# A nanobody against ribosomal protein S30

A lysine projected from a β-strand of the target, bacterial 30S ribosomal protein S30, and met the nanobody's CDR3 loop. Beside it lay a patch of valine and leucine side chains, bordered by charged and polar residues. All structures and binding outcomes described here were computed, not measured.

Target sequence: MELQIEARNLELRQSWKDRIEQEKEKLLRHHPGLVHHLRATVEGTKQYKEGGYELLVVASVPNDTVVVKKRGEKVTTLIVEAFDTLGLQLKEMQRKKRQTFKTQDTERFNALDEATEAGAPE

Starting nanobody: EVQLLESGGGEVQPGGSLRLSCAASGFTFSDYVMSWYRQAPGKQREWVSTILYDGGTMYAESVKGRFTISRDNAKNTLYLQMSSLRAEDTAVYYCAAANADDGSASNWQYWGQGTLVTVKP

Modelled complex:
Amino acid sequence: MELQIEARNLELRQSWKDRIEQEKEKLLRHHPGLVHHLRATVEGTKQYKEGGYELLVVASVPNDTVVVKKRGEKVTTLIVEAFDTLGLQLKEMQRKKRQTFKTQDTERFNALDEATEAGAPE
Amino acid sequence: EVQLLESGGGEVQPGGSLRLSCAASGFTFSDYVMSWYRQAPGKQREWVSTILYDGGTMYAESVKGRFTISRDNAKNTLYLQMSSLRAEDTAVYYCAAANADDGSASNWQYWGQGTLVTVKP
């Protein structure tokens, strides 16, 4: 799994990197082998009412990407919120795969056509 | 009305190159994360590449080093330069857009109708 942390219009603080690493490790423990690449970008914004920061997190998973954006005044709060939102989406995507597996199981009995098991996340 | 319109698909020999375009209208293009997806006949749609509104890029491992995503915000156009094409790259290619402003995880809000790329053996 590859992690990239970027900053725009500001200097990246070590406390932000440390929190992103911490949240990444929690995410990977809950979703082992699912995420291939994470990119987190912290930007200073000029938005009048938003307080001045935006965090964009993009995660690549098999066959798809997940994008989460949070805006606010405290970057560490945005990090926690973004990774919580990402985790919920990954859980939902895995729930949908279980539904697909149930459908394929029916077709498998009819067709006897299961390729190599796709199986294990890495 | 929002529209994403892909073009540039066609037939090409293995090892060849193509450049896909996605013309966007009806939204503020520069505020959107843009992606290319592809779908081969009988397969799930799969992610190819993403470009952030600040120019940062990500690629699926299967295309890294061969494909280049880019955008021209002045022309509201997304591009995919494809090189060293292989038979497994044969698919309908779609562009997609999301801004994620509602704080929810990725729902690609807009999709194009696709352009067919065929790599003939």
């Amino acid at each position: 799994m590859e992690l990239q942390i970027e900053a725009r219009n500001l200097e990246l603080r070590q406390s932000w990197k440390d929190r992103i690493e911490q949240e990444k490790e929690k995410l990977l423990r809950h979703h082992p082998g699912l995420v291939h690449h994470l990119r987190a970008t912290v930007e200073g914004t000029k938005q009048y009412k938003e307080g001045g920061y935006e965090l964009l997190v993009v995660a690549s998973v098999p066959n798809d990407t997940v994008v989460v954006k949070k805006r606010g005044e405290k970057v560490t709060t945005l990090i926690v919120e973004a990774f919580d939102t990402l985790g919920l989406q990954l859980k939902e995507m895995q729930r949908k795969k279980r539904q697909t597996f149930k459908t394929q199981d029916t077709e498998r009995f009819n067709a006897l056509d299961e390729a190599t098991e796709a199986g294990a996340p890495e | 009305e929002v529209q994403l319109l892909e073009s540039g698909g066609g037939e090409v020999q293995p090892g060849g190159s193509l450049r896909l375009s996605c013309a966007a209208s009806g939204f503020t293009f520069s505020d959107y994360v843009m992606s290319w997806y592809r779908q081969a006949p009988g397969k799930q749609r799969e992610w190819v590449s993403t470009i952030l509104y600040d120019g940062g890029t990500m690629y699926a491992e299967s295309v890294k080093g061969r494909f280049t995503i880019s955008r021209d915000n002045a022309k509201n156009t997304l591009y995919l330069q494809m090189s060293s094409l292989r038979a497994e790259d044969t698919a309908v290619y779609y562009c997609a857009a999301a801004n994620a402003d509602d704080g929810s995880a990725s729902n690609w809000q807009y999709w194009g109708q696709g352009t067919l790329v065929t790599v003939k053996p």

Residues are numbered sequentially along each chain, not by an antibody scheme. The lysine was target Lys69, which joined target Arg71 in salt bridges with binder Asp101. Nearby, binder Ser106 paired its backbone with that of target Val67. CDR2 covered target Arg39, Leu56 and Val58, while the framework rested against target Asn63 and Asp64. Each variant was made from, and compared with, the best design up to that point, called the parent sequence.

## CDR3 and the strand bearing target Lys69

In this model, V33L+D101N appeared to leave the nanobody worse at binding the target. Binder Leu33 kept the valine's contact with target Val67 and also reached Val58. Neutral Asn101, however, only grazed target Lys69, and the salt bridges to Lys69 and Arg71 were gone. The pose shifted, and binder Trp47 lost its backbone hydrogen bond to target Asn63. Asparagine has roughly the shape of aspartate without its charge, so lost attraction was a plausible cause, although the larger residue at position 33 may have contributed.

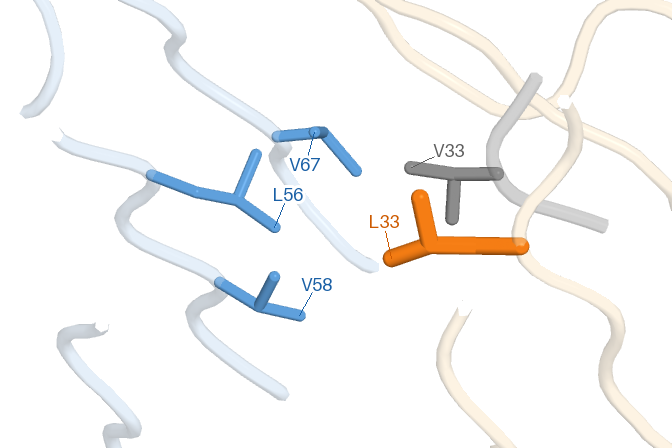
V33L is shown with the old side chain in gray, the new one in orange and target Leu56, Val58 and Val67 in blue. In every panel, a dashed line is a polar contact in that particular model; the text counts only contacts that most of the models share.

The D101K+S106V variant showed poorer predicted binding. Binder Lys101 put a positive charge where aspartate had paired with target Lys69 and Arg71, and it made little contact. Binder Val106 preserved the backbone bond to target Val67, which requires no particular side-chain atom. As the nanobody moved, its Ala100 and Gly103 gained backbone bonds to target Lys69 while Asn99 lost its own. These gains apparently did not offset the costs of the two mutations.

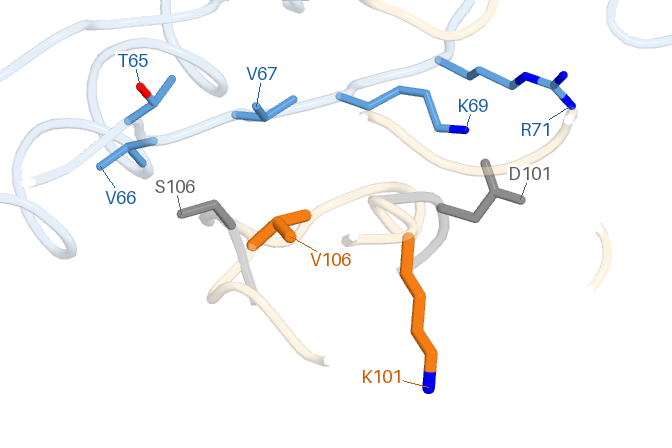
D101K+S106V is shown with target Thr65, Val66, Val67, Lys69 and Arg71.

Modelled binding under A100E+S106L was severely impaired. In the parent sequence, binder Ala100 had rested on target Lys69, and Ser106 had bonded to the backbone of target Val67. A glutamate near a lysine might have looked attractive, but the variant could not be placed reliably on the target, leaving no new contacts to interpret.

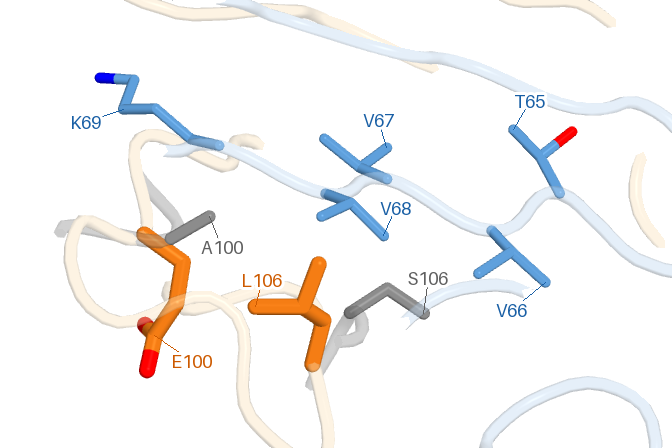
A100E+S106L is shown beside the target strand from Thr65 to Lys69.

With G103R+S106G, predicted binding suffered. Binder Gly103 had made a backbone hydrogen bond to target Lys70, and Ser106 had paired with target Val67. Neither replacement held a stable contact, and binder Ala105 came away from target Gln89. Glycine permits backbone angles that other residues resist, so removing it at one position and adding it at another may have reshaped the loop.

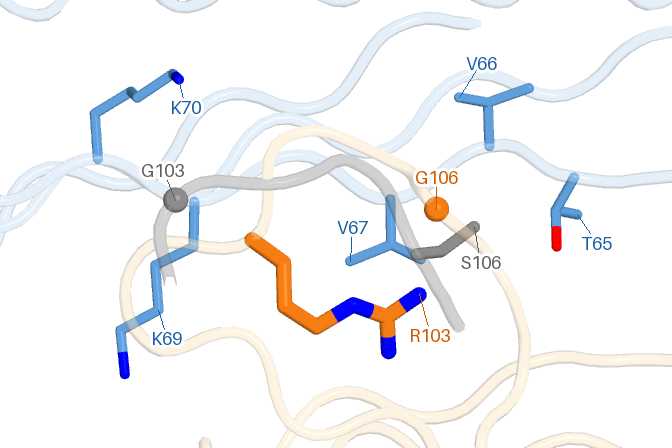
G103R+S106G is shown with target Thr65, Val66, Val67, Lys69 and Lys70.

Carrying N99D+A100L, the nanobody was expected to bind less readily. Binder Leu100 reached target Val67 as well as Lys69, and binder Gln44 picked up target Phe101. Against this, Asp99 lacked the asparagine's backbone bond to target Lys69, and binder Leu52 and Trp108 lost their packing against target Arg39 and Val67, respectively. Extra hydrophobic contact at one position seemed insufficient to make up for losses elsewhere.

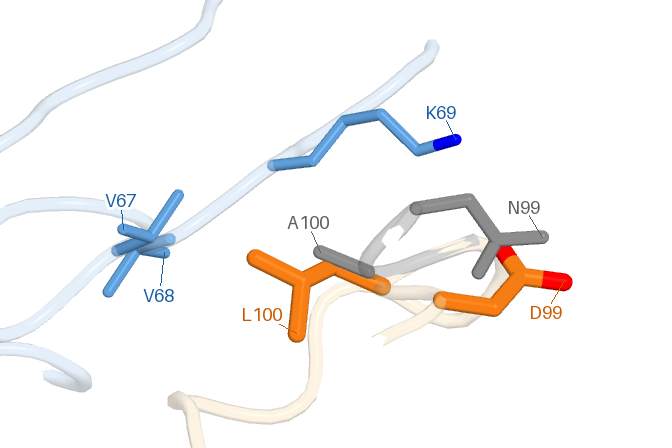
N99D+A100L is shown against target Val67, Val68 and Lys69.

In the model, D101R+S106V left the nanobody far worse at binding. Binder Val106 kept the backbone pairing and added packing against target Val67, but Arg101 merely brushed target Lys69 and could not replace the aspartate's salt bridges. In the altered pose, binder Asp102 touched target Arg71, while Asn99 lost its bond to target Lys69 and Trp108 left target Val67. This variant differed from D101K+S106V only at position 101, suggesting that arginine suited this basic patch even less than lysine did.

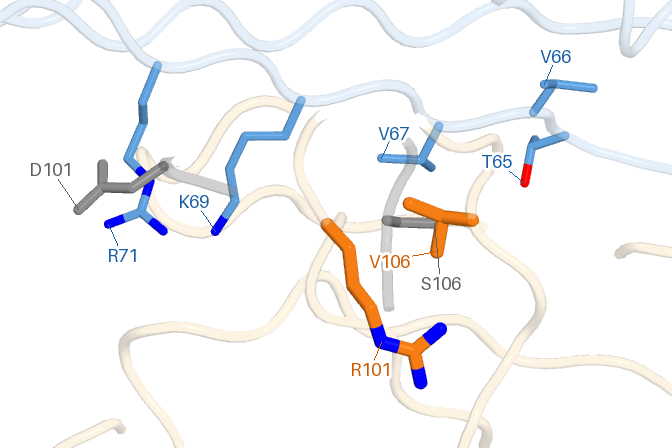
D101R+S106V is shown with target Thr65, Val66, Val67, Lys69 and Arg71.

## CDR1, CDR2 and the face of the sheet

The D31S+L52Q variant showed better predicted binding and became the parent sequence. Binder position 31 made only glancing contact with target Lys69, whether as aspartate or serine. Binder Gln52 retained the leucine's packing against target Arg39, Leu56 and Val58 and added a hydrogen bond to Arg39. Glutamine plausibly suited this boundary, since its methylene groups can lie on a hydrophobic surface while its amide accepts a bond from arginine. Neither mutation was tested alone, however.

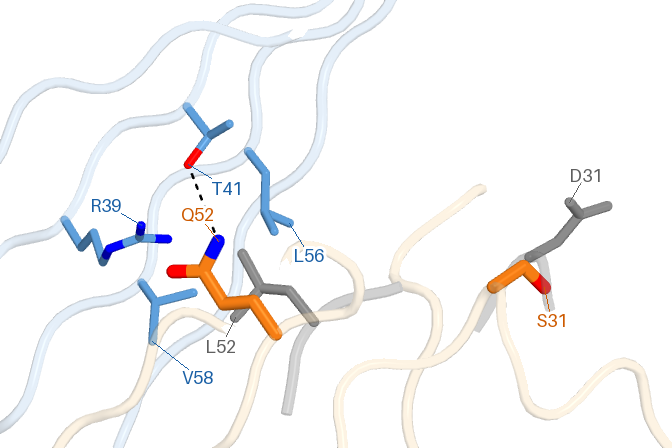
D31S+L52Q is shown with target Arg39, Thr41, Leu56 and Val58.

Computed binding under F29V+Q52A was impaired. Binder Ala52 gave up the glutamine's hydrogen bond and packing, keeping only a faint contact with target Leu56. Binder position 29 had no lasting target contact before or after. A phenylalanine there commonly supports CDR1 from within, so the loss could have arisen inside the nanobody, at the interface, or both.

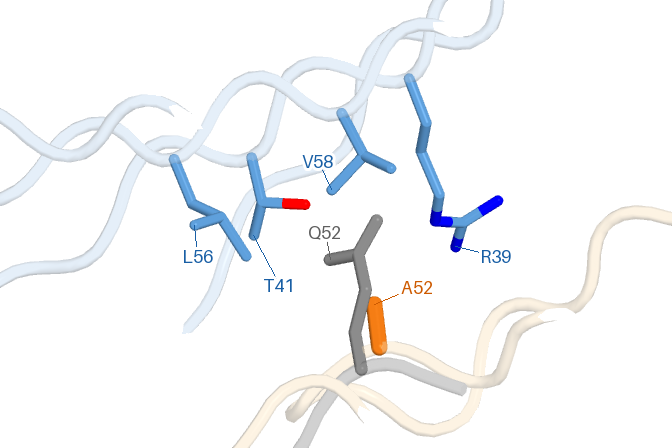
Q52A is shown with target Arg39, Thr41, Leu56 and Val58.

With V33L+G56L, the nanobody was predicted to bind far less readily. Binder Val33 had lain against target Leu56 and Val67, whereas Leu33 found no steady partner. At binder position 56, a marginal contact with target Arg39 gave way to equally marginal ones with Arg8 and Thr41. The pose changed, separating binder Gln52 from target Arg39 and loosening Tyr53 from target Leu56. Added bulk may have kept the loops from settling on the sheet.

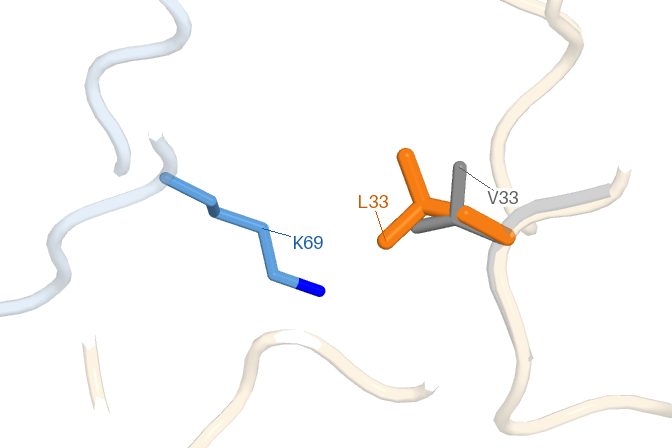
V33L is shown with target Lys69, the old binder laid onto the new pose.

In this model, Y53Q+N99Y appeared to weaken binding greatly. Binder Tyr53 had hydrogen-bonded to target Glu54 and Lys69 while packing against Leu56 and Lys69, but Gln53 only skimmed Leu56. Binder Tyr99 lost the backbone bond to target Lys69, and the nanobody shifted, rearranging its framework contacts. Tyrosine combines a broad ring with a polar tip, which probably suited position 53, though the mutation at 99 could also have been costly.

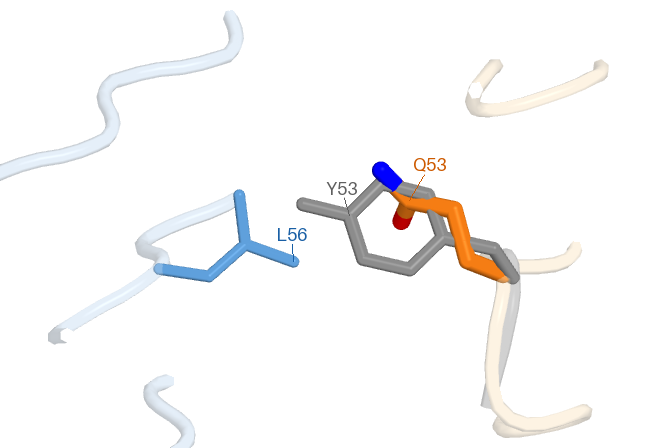
Y53Q is shown with target Leu56, the old binder laid onto the new pose.

## CDR3 and the stretch from target Asp64 to Val67

The A100Y+S106W variant showed poorer modelled binding. Despite its size, binder Tyr100 hardly engaged target Lys69, much like the alanine before it. In this parent sequence, Ser106 had bonded to the backbone of target Val67 through both its own backbone and its hydroxyl. Trp106 lost that attachment and lay against Gln89 on the target helix, suggesting that the large ring did not fit alongside the strand.

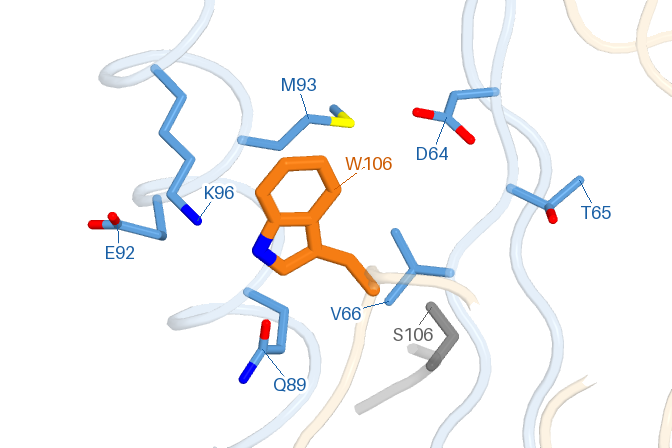
S106W is shown with target Asp64, Thr65, Val66, Gln89, Glu92, Met93 and Lys96.

Predicted binding under A100V+W108L was improved, and both mutations joined the parent sequence. Binder Val100 packed against target Val67 and Lys69, which alanine had scarcely reached. Binder Leu108 exchanged the tryptophan's contact with target Val67 for packing and backbone hydrogen bonds with Asp64 and Thr65.

The neighboring residues adjusted too. Binder Ser35 gained a hydrogen bond to target Thr65, and Tyr37 traded its bond to target Asp64 for one to the backbone of Val61, while Val33 and Glu46 lost some packing. Valine may have filled a small gap while leucine let the backbones draw together, but their separate contributions were unknown.

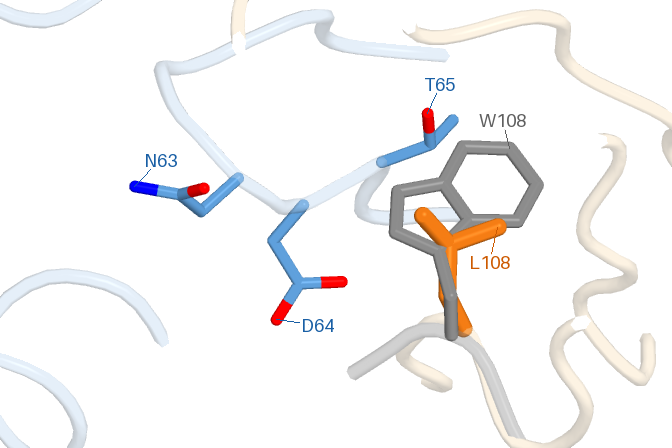
W108L is shown with target Asn63, Asp64 and Thr65, the old binder laid onto the new pose.

With F29V+N99D, computed binding suffered badly. Binder position 29 still had no stable target contact, and position 99 only grazed target Val67 with either side chain. Binder Gln52 lost its packing against target Leu56, but the contacts did not explain so large a drop. Both mutations had appeared in earlier losing variants, consistent with a role for either original residue in maintaining loop shape.

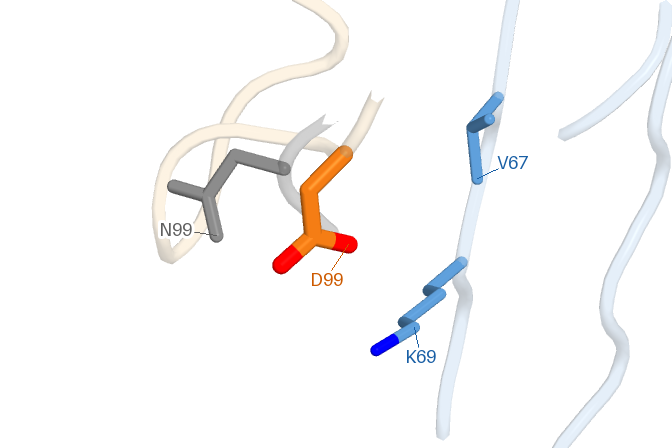
N99D is shown with target Val67 and Lys69.

## Around target Arg39 and Arg71

Given M58L+D102K, the nanobody was expected to bind much less readily. Binder Met58 had spanned target His37, Arg39 and Val58, and the shorter, branched leucine no longer reached Val58. In this parent sequence, binder Asp102 formed salt bridges with target Lys69 and Arg71, whereas Lys102 held no steady contact. Charge repulsion was a likely contributor, echoing the variants at position 101, although the lost packing could also have mattered.

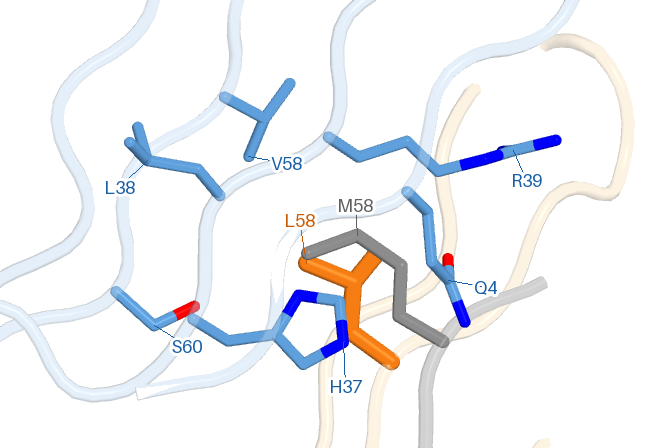
M58L is shown with target Gln4, His37, Leu38, Arg39, Val58 and Ser60.

In this model, Y32S+Q52A appeared to leave the nanobody better at binding, and both mutations were kept. Binder position 32 had no persistent target contact in either form. Ala52 lost the glutamine's hydrogen bond and packing, only brushing target Arg39 and Leu56. However, binder Asp54 gained a salt bridge with Arg39, and binder Thr57 gained a backbone hydrogen bond to target Gln4.

A smaller residue at 52 may have allowed CDR2 to settle differently. Yet Q52A had also been part of a losing variant, alongside F29V in an earlier parent sequence. Either the accompanying mutation or the changed background could have accounted for the difference.

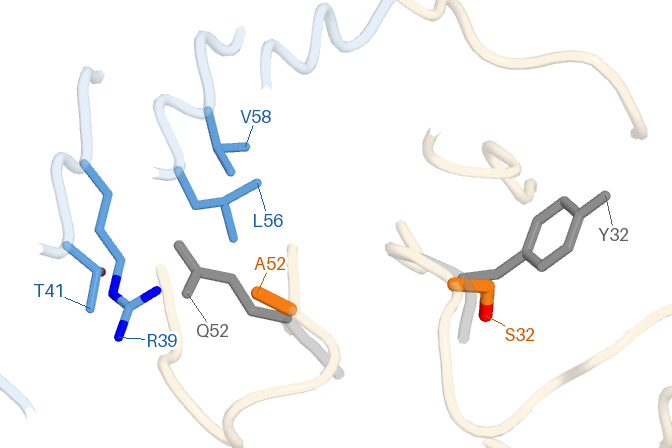
Y32S+Q52A is shown with target Arg39, Thr41, Leu56 and Val58.

## The whole interface

The best design carried D31S+Y32S+L52A+A100V+W108L, with position 52 having passed through glutamine. It was predicted to bind far better than the starting nanobody, and its interface was modelled with confidence.

Final nanobody: EVQLLESGGGEVQPGGSLRLSCAASGFTFSSSVMSWYRQAPGKQREWVSTIAYDGGTMYAESVKGRFTISRDNAKNTLYLQMSSLRAEDTAVYYCAAANVDDGSASNLQYWGQGTLVTVKP

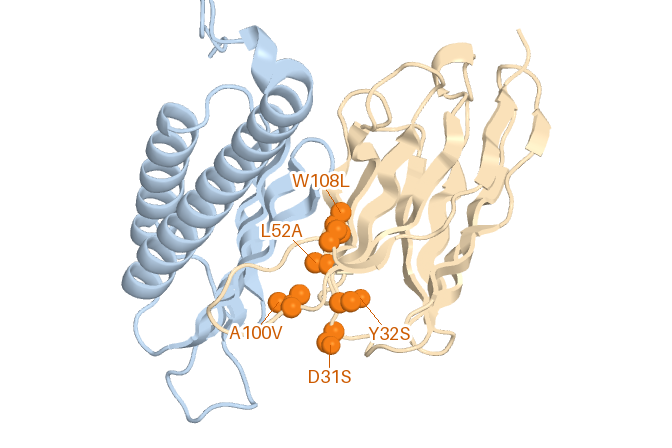
The final complex is shown with the target in pale blue, the binder in pale orange and the side chains that differ from the start as orange spheres.

The predictions favored an acidic CDR3 tip facing target Lys69 and Arg71, supplied by Asp101 at the start and Asp102 in the final design. They also favored backbone pairing along that strand, with binder Gly103, Ser106 and Leu108 meeting target Lys69, Val67 and Thr65, respectively. A compact hydrophobic valine at binder position 100 did well together with leucine at 108, and the hydroxyl-bearing Ser35 and Tyr37 added hydrogen bonds around target Thr65.

Across the sheet, the favored binder kept a small Val33 on target Val67, an aromatic Tyr53 at target Glu54 and Leu56, and a flexible Met58 reaching target Val58. It also offered target Arg39 a polar or acidic partner, first Gln52 and later Asp54.

The predictions disfavored variants with positive charge at binder positions 101 or 102, added bulk at 33 or 56, or replacements of Phe29, Tyr53, Met58, Asn99, Gly103 or Ser106. Because the mutations came in pairs, these cautions applied most firmly to the combinations tried. The most consistent preference was for a CDR3 that kept its negative charge and lay close along the target strand.